# Mutations in an antibody Fv modelled against ParE toxin

The starting design was an antibody Fv that sat mainly along a helical stretch of its target, the ParE toxin of an alphaproteobacterial parDE toxin-antitoxin system.

Target sequence: MAKLIVSPQAELDTATIVAMLTDTAGTSVAERYRRDFEELFERFTKFPTSGSPRRSLSRYARIGVVAPYVVIYEHRGETVRIVRVLDGRRNITRKLVRE

Starting design: VH: EVQLQQSGPELVKPGASVKMSCKASGYTLTFFVVHWVKQKPGQGLEWIGFIDTRYDNRKYNEKFKGKATLTSDKSSSTAYMELSSLTSKDSAVYYCARWINGGISLEYWGQGTTLTVSS VL: DVLMTQTPLSLPVSLGDQASISCRSSQSLQYSKYLNLLEWYLQKPGQSPKLLIYKASFRYSGVPDRFSGSGSGTDFTLKISRVEAEDLGVYYCFQSLKSPRTFGGGTKLEIK

Computed backbone of the complex, before any changes:
């Protein structure tokens, strides 16, 4: 299994999403998303190449989906690094990812 | 890029109702949390409530519960606010503002709809 | 309701001055260790409000770097390092953690 690193930006992204969903859709919906993100991150540690490559973002970038959100991660050696968690309806560029 | 176009000014009599609109343009099929904000002339901003157009959920400031009714039409990317039992205290500019899920709060604002309630 | 108290109510400045606006909330706006759900808006005369700062300290796209936000919990500050004529207007803080969402009373920045 690969080592999981969740970047500070991805932690903030996830917290922001969960906070907004708690308010707009209710605690039950928000907790379902929190769980789904955690399960997807764990799945990347078992299957680091399962996400689709997205070389426009970086050489090592891959994405997974918890709709409508995209999880951007990088797999290098024995490490999976969660870079960002963003609304997939946004224009996701290198600049946005690196903020 | 994204613009919010609000319906035009309204002049109405006390006791009537008015329904104003807020239409998103510049991006198809994107659903948002739409907030509504009141501003009386020369005064500050007051949050009315929101509608989450994806989950069809609403929240109201208790002060506006029974006064404001928020609805939406996904096919036209339009949010609506109906104000009922109008009095002179309802005269104000009303803004709609868009919130993107998981992102920036009130990022895009409409131009405002001026409501005048005159006897 | 979360009370949002802004000081000062009016802030007269000369061009090039630094400006500092305080926003205090009656309850913590901290959602998690690093997330405070506090925003700053500028409303110029005759215009709709515009987002300046979100999550207490992040500048919105296109906002000049002379604007900075700071603070955590119940105490937040907006700073303008060198005030320009285009900065004239009313500044509002806004909390999005608790229902109802609430704005501060506003701070009018006046260029002398």
């Amino acid at each position: 299994m690969a080592k999981l690193i969740v970047s500070p930006q991805a932690e903030l992204d996830t917290a922001t999403i969960v906070a907004m969903l708690t308010d707009t859709a209710g605690t039950s919906v928000a907790e379902r998303y929190r769980r789904d993100f955690e399960e997807l991150f764990e799945r990347f540690t078992k299957f680091p190449t399962s996400g689709s490559p997205r070389r426009s973002l970086s050489r090592y970038a891959r994405i997974g989906v918890v709709a409508p959100y995209v999880v951007i991660y990088e797999h290098r050696g024995e490490t999976v690094r969660i870079v960002r968690v963003l609304d997939g309806r946004r224009n996701i560029t290198r600049k946005l990812v690196r903020e | 890029e994204v613009q919010l176009q609000q319906s035009g000014p309204e002049l109405v009599k006390p006791g009537a109702s008015v329904k104003m609109s807020c239409k998103a343009s510049g991006y198809t099929l994107t659903f948002f949390v739409v907030h509504w904000v009141k501003q009386k002339p020369g005064q500050g901003l007051e949050w009315i409530g929101f509608i989450d157009t994806r989950y069809d959920n609403r929240k109201y400031n208790e002060k506006f519960k029974g006064k404001a009714t928020l609805t939406s039409d996904k096919s036209s990317s339009t949010a609506y606010m109906e104000l009922s039992s109008l009095t002179s205290k309802d005269s104000a500019v009303y803004y709609c503002a868009r919130w993107i899920n998981g992102g920036i709060s009130l990022e895009y604002w409409g131009q405002g709809t001026t409501l005048t309630v005159s006897s | 309701d979360v009370l949002m108290t802004q000081t000062p109510l009016s802030l007269p400045v000369s061009l090039g001055d630094q400006a500092s606006i305080s926003c205090r909330s009656s309850q913590s706006l901290q959602y998690s260790k690093y997330l405070n759900l506090l925003e700053w808006y500028l409303q110029k005369p005759g215009q709709s409000p515009k987002l300046l700062i979100y999550k207490a300290s992040f500048r919105y796209s296109g906002v000049p770097d002379r604007f900075s936000g700071s603070g955590s919990g119940t105490d937040f500050t907006l700073k303008i390092s060198r005030v320009e004529a285009e900065d004239l207007g009313v500044y509002y803080c806004f909390q999005s953690l608790k229902s109802p969402r609430t704005f501060g009373g506003g701070t009018k920045l006046e260029i002398k």

All structures and outcomes here were computed, not measured. H: and L: mark the antibody's heavy and light chains, and unprefixed residues belong to the target. Numbering is sequential along each chain rather than following an antibody scheme.

The light chain covered Leu12 through Ala19, and H:Trp99 lay against Met20. CDR-H2 gathered around Thr24, while H:Lys59 and L:Arg101 formed salt bridges with Asp23. CDR-H1 hydrogen-bonded to Arg89 in a target loop. This was the first working design, meaning the best so far, on which each candidate was built and against which it was judged.

## H:Asn101 to Arg

H:Asn101, in CDR-H3, only grazed Asp87. The Arg variant was predicted to bind worse and was dropped. It could not be placed reliably on the target, so no contacts explained the loss.

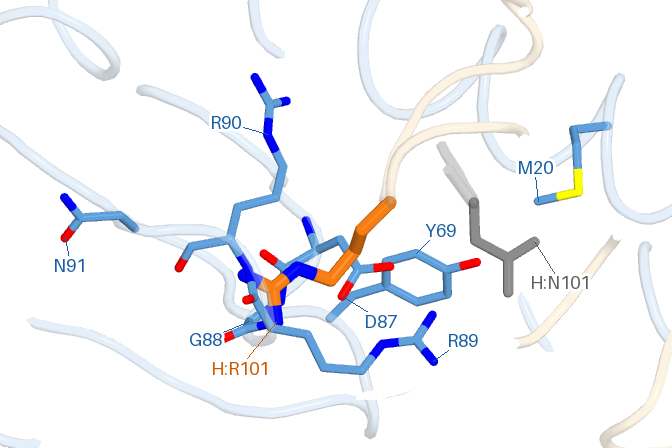
H:Asn101 to Arg, laid onto the earlier pose near Asp87, Arg89 and Arg90, with the old side chain gray, the new one orange and target residues blue. Throughout, dashed lines are the polar contacts of just the one model drawn; only those that persist from model to model count as bonds in the text.

## L:Arg101 to Lys

L:Arg101, in CDR-L3, paired with Asp23. Changing it to Lys was a predicted gain for binding, and the candidate became the working design. The salt bridge survived. Lysine's smaller charged group may have fitted better at a carboxylate shared with H:Lys59.

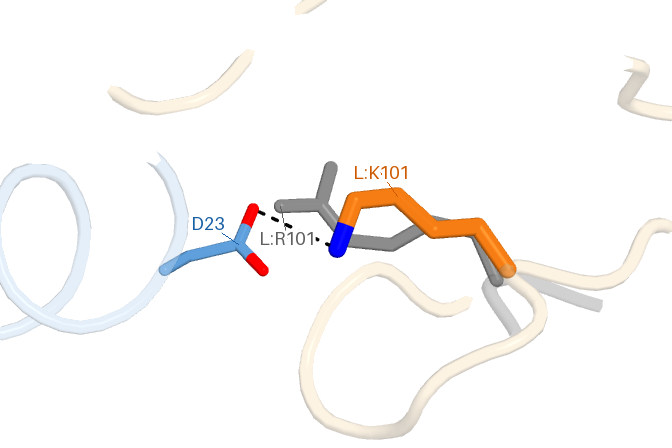
L:Arg101 to Lys beside Asp23.

## H:Asn101 to Arg, with L:Lys101 present

H:Asn101 now brushed Asp87 and Arg90. In silico, the Arg variant's affinity was about level with the working design, which stayed unchanged. The arginine made only slight contact with Asp87 and formed no salt bridge.

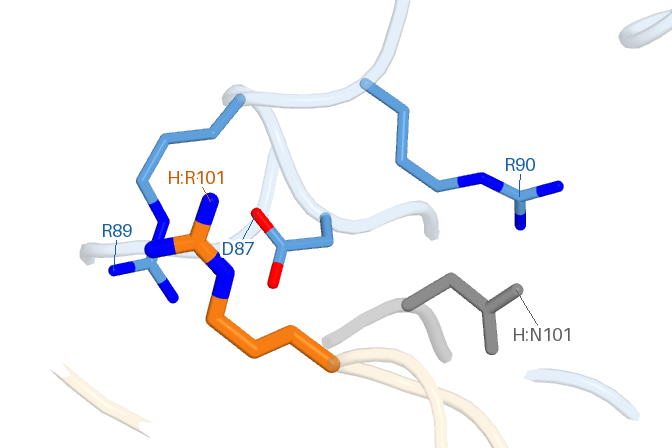
H:Asn101 to Arg near Asp87, Arg89 and Arg90.

## H:Asn57 to Phe, H:Ile104 to Leu and L:Leu35 to Phe

H:Asn57 hydrogen-bonded to the Thr24 backbone, H:Ile104 rested on Thr16 and Met20, and L:Leu35 covered Leu12, Ala15 and Thr16. The variant was predicted to bind far worse and was discarded. No dependable pose emerged. Phe cannot make the asparagine's hydrogen bond, but any of the mutations could have contributed.

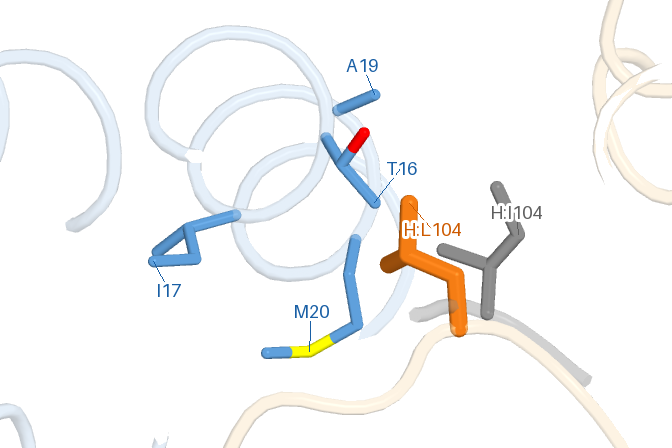
H:Ile104 to Leu, laid onto the earlier pose beside Thr16, Ile17, Ala19 and Met20.

## H:Tyr55 to Thr, H:Gly103 to Tyr and L:Tyr31 to Ile

H:Tyr55 lay against Ala25 and Val29, H:Gly103 skimmed Thr16 and Met20, and L:Tyr31 covered Ala19. Together the mutations were a large predicted loss and were not kept. The pose was uncertain. Removing the aromatic contacts and adding bulk at the glycine were both plausible causes.

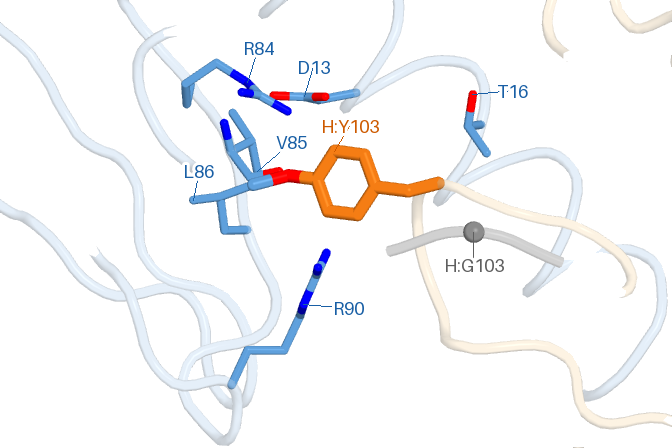
H:Gly103 to Tyr near Asp13, Thr16, Arg84 and Arg90.

## H:Trp99 to Gln

H:Trp99, in CDR-H3, pressed against Met20. The Gln variant's computed affinity improved greatly, making it the working design. Gln touched Met20 and Thr24 only lightly, but the H:Gly102 backbone gained a hydrogen bond to Asp87. Removing the bulky indole may have let the loop settle against the target.

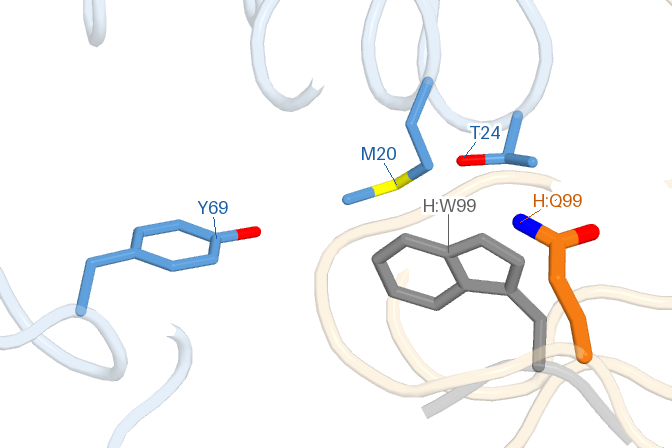
H:Trp99 to Gln beside Met20, Thr24 and Tyr69.

## H:Asn101 to Arg, H:Gly102 to Ala and H:Gly103 to Thr

H:Asn101 contacted Asp87 and Arg89, H:Gly102 bonded to Asp87, and H:Gly103 grazed Thr16 and Met20. This variant was predicted to bind worse and was set aside. Ala reached Ile17 but gave up the hydrogen bond, Arg lay against the like-charged Arg90, and Thr added no firm contact. Their effects could not be separated.

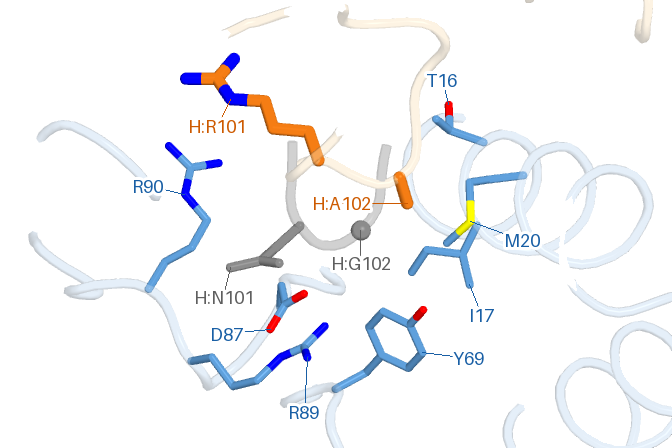
H:Gly102 to Ala and H:Asn101 to Arg near Ile17, Asp87 and Arg90.

## H:Asn57 to Ile

H:Asn57, in CDR-H2, rested on Thr24 and hydrogen-bonded to its backbone. Ile was a large predicted loss and was not retained. It touched Ala25 instead, while H:Arg54 came near the like-charged Arg89 and H:Asn101 left that residue. A nonpolar contact apparently could not replace the amide's hydrogen bond.

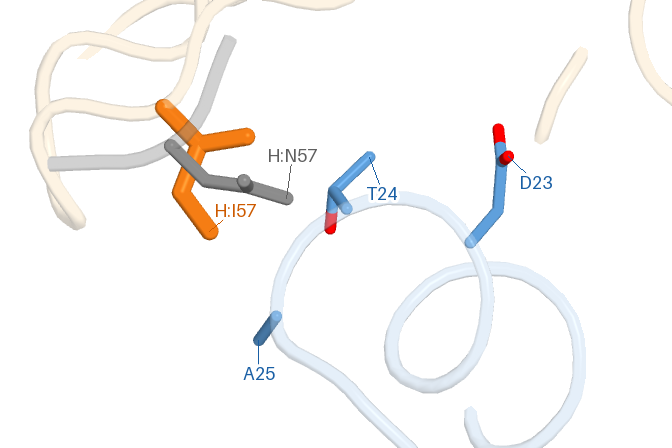
H:Asn57 to Ile beside Asp23, Thr24 and Ala25.

## H:Asn57 to Asp, L:Phe58 to Val and L:Lys101 to Tyr

H:Asn57 held Thr24, L:Phe58 covered Leu12, and L:Lys101 paired with Asp23. Modelled affinity declined sharply, so the working design stood. The pose shifted, Asp and Val made no lasting contact, and H:Asp52 lost Thr24. Tyr hydrogen-bonded to Asp23 but offered no charge pairing. Several anchors had probably weakened at once.

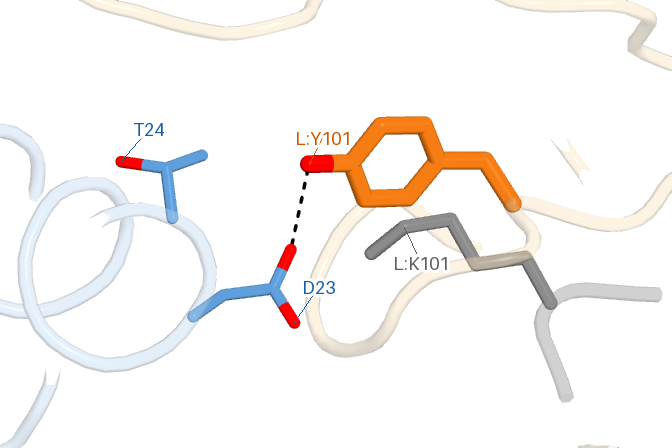
L:Lys101 to Tyr beside Asp23 and Thr24.

## H:Gly102 to Ala, H:Ile104 to Pro and L:Tyr34 to Asn

H:Gly102 bonded to Asp87, H:Ile104 lay on Ala19 and Met20, and L:Tyr34 brushed Leu12. The variant was predicted to bind better, and all three mutations were carried forward. Ala exchanged the hydrogen bond for contact with Thr16, Ile17 and Met20. Pro made no consistent contact, and L:Asn34 still only brushed Leu12. H:Asn101 left Asp87 and Arg89. The methyl's fit or a stiffer loop may have helped, though neither was tested alone.

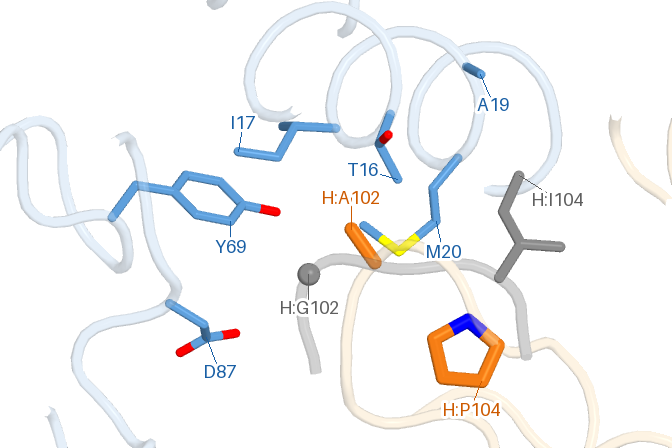
H:Gly102 to Ala and H:Ile104 to Pro near Thr16, Ile17, Ala19 and Met20.

## H:Arg54 to Tyr and H:Asn57 to Ile

H:Arg54 skimmed Tyr33 and Pro68, and H:Asn57 still held the Thr24 backbone. The pair was a large predicted loss and was dropped. Tyr found no stable partner, Ile again moved to Ala25, and H:Val33 lost Thr24. Given its earlier result alone, Ile was the likelier cause.

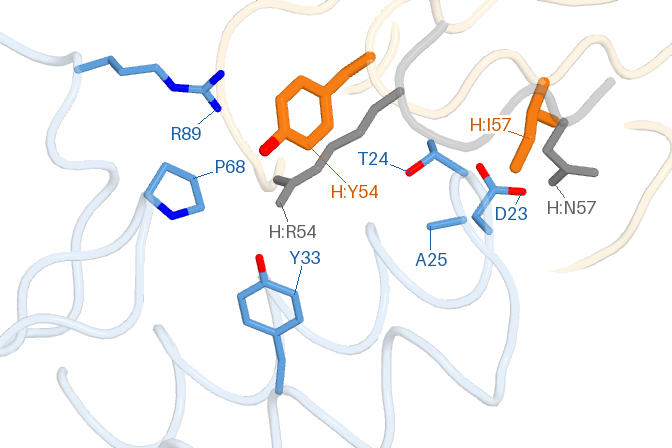
H:Asn57 to Ile and H:Arg54 to Tyr with Thr24, Ala25, Tyr33 and Pro68.

## H:Gly103 to Thr

H:Gly103 just reached Thr16. In silico, the Thr variant's affinity declined, and glycine stayed. The new side chain met Thr16, but H:Ala102 lost Thr16 and Met20, and L:Lys55 lost its hydrogen bond to Thr16. The added bulk seemed to displace more useful contacts.

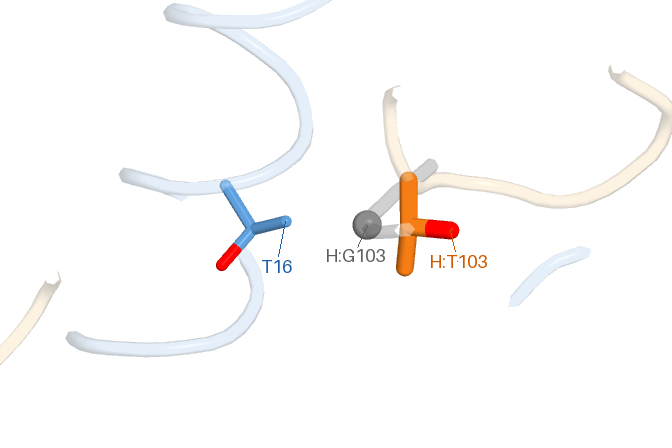
H:Gly103 to Thr beside Thr16.

## H:Asn101 to Asp, L:Ser32 to Gly and L:Phe58 to Ile

H:Asn101 leaned on Arg90, L:Ser32 grazed Ala15, and L:Phe58 covered Leu12. The variant was predicted to bind far worse and was discarded. Asp formed a salt bridge with Arg90 but also approached the negative Asp87. Both light-chain positions lost contact. Charge repulsion or the uncovering of Leu12 may have outweighed the new pairing.

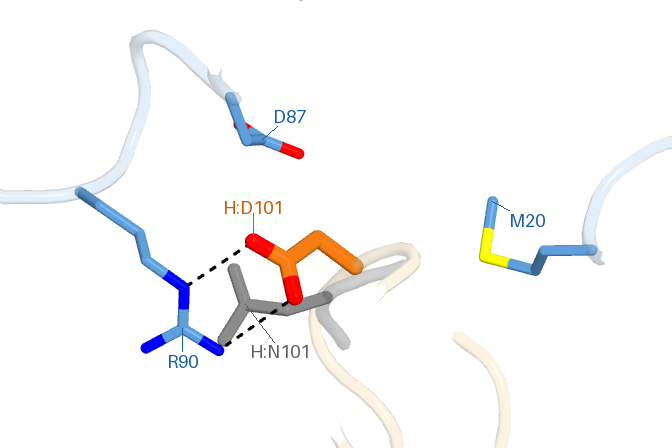
H:Asn101 to Asp with Met20, Asp87 and Arg90.

## H:Val33 to Ser, H:Gln99 to Leu and H:Ala102 to Asn

H:Val33 touched Thr24, H:Gln99 now rested on Met20, and H:Ala102 met Thr16, Ile17 and Met20. The combination was a large predicted loss and was not kept. Leu retained Met20, and Asn kept Ile17 while bonding to the Val85 and Asp87 backbones. Ser hardly reached Thr24, however, and H:Asp52 lost its hydrogen bond there. A looser grip on the helix may have been responsible.

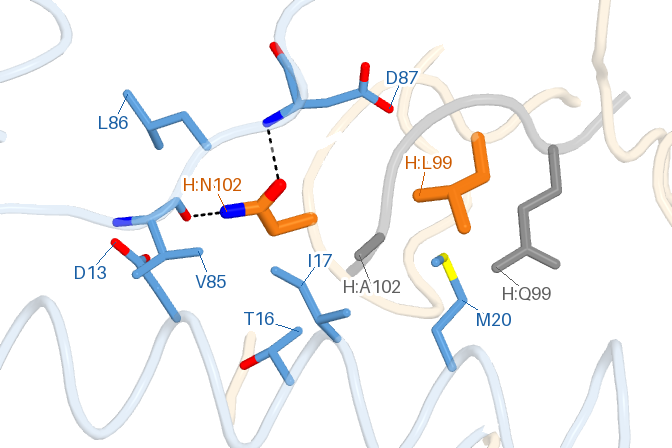
H:Ala102 to Asn and H:Gln99 to Leu near Ile17, Met20, Val85 and Asp87.

## H:Val33 to Asn

H:Val33, in CDR-H1, sat against Thr24. The Asn variant's computed affinity fell steeply, so valine stayed. Asn still touched Thr24, but H:Ala102 lost Thr16 and Met20, and the L:Lys55 bond to Thr16 disappeared. A polar group in place of valine probably unsettled the fit along the helix.

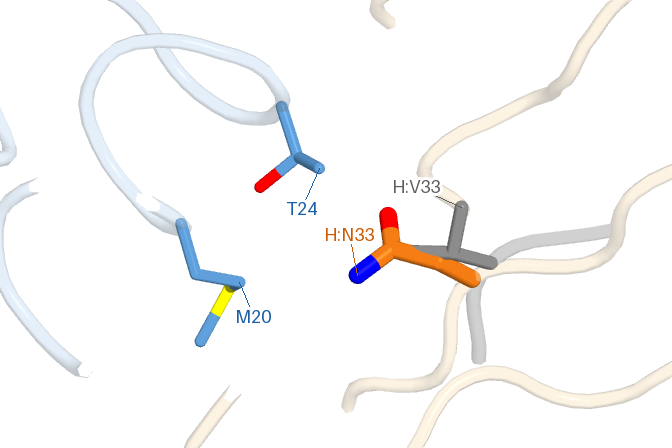
H:Val33 to Asn beside Met20 and Thr24.

## H:Phe32 to Tyr and H:Asn101 to Arg

H:Phe32 had no regular target contact, and H:Asn101 leaned on Arg90. This variant was predicted to bind better and became the working design. Tyr also stayed off the target, while Arg lay against Asp87 and, despite the like charge, Arg90. H:Phe31 gained contact with Pro68 and Arg89, including a backbone hydrogen bond to Arg89. Tyr may have repositioned CDR-H1. Arg had never helped alone, so its share was unclear.

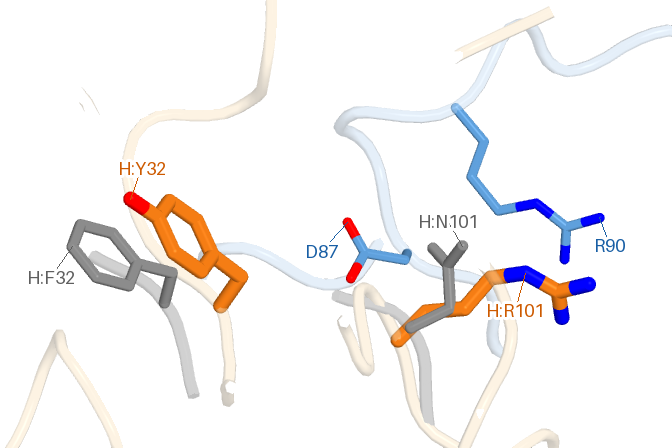
H:Asn101 to Arg and H:Phe32 to Tyr with Asp87 and Arg90.

## The final design

That candidate was the best overall, with a confidently modelled interface and predicted binding far better than at the start. It carried H:Tyr32, H:Gln99, H:Arg101, H:Ala102, H:Pro104, L:Asn34 and L:Lys101.

Final design: VH: EVQLQQSGPELVKPGASVKMSCKASGYTLTFYVVHWVKQKPGQGLEWIGFIDTRYDNRKYNEKFKGKATLTSDKSSSTAYMELSSLTSKDSAVYYCARQIRAGPSLEYWGQGTTLTVSS VL: DVLMTQTPLSLPVSLGDQASISCRSSQSLQYSKNLNLLEWYLQKPGQSPKLLIYKASFRYSGVPDRFSGSGSGTDFTLKISRVEAEDLGVYYCFQSLKSPKTFGGGTKLEIK

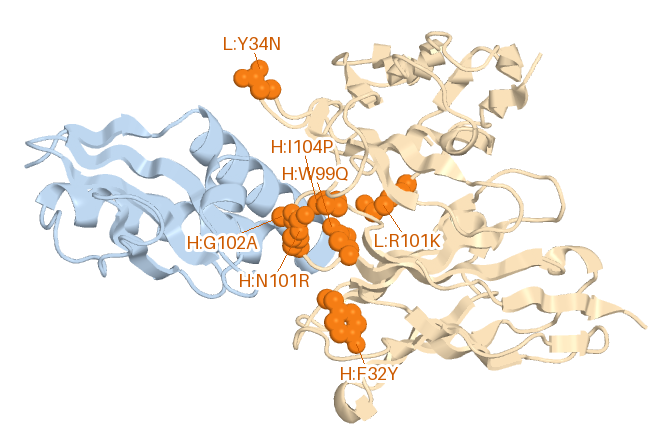
The final complex, with the target pale blue, the binder pale orange and side chains that differ from the start as orange spheres.

## What the predictions favored

The predictions favored a close fit around Asp23 and Thr24. Asp23 was paired with positive charges from H:Lys59 and L:Lys101, where Lys outperformed Arg. Thr24 suited the small nonpolar H:Val33 and hydrogen bonds from H:Asp52 and H:Asn57. Every candidate that replaced H:Val33 or H:Asn57 fared far worse.

Near Thr16 and Met20, the predictions favored less bulk: Gln over Trp at H:99, Gly over Thr at H:103 and, within a combination, Ala at H:102. L:Lys55 supplied a hydrogen bond to Thr16. The hydrophobic or aromatic L:Leu35, L:Phe58, L:Tyr31 and H:Tyr55 covered the helical surface from Leu12 to Val29, though they were only ever replaced alongside other mutations.

Arg89 was held largely through the antibody's backbone, and the best side chain at H:101 depended on context. The changes to avoid were crowding CDR-H3 against the helix, making H:33 polar, and giving up the Thr24 hydrogen bonds for new contacts elsewhere.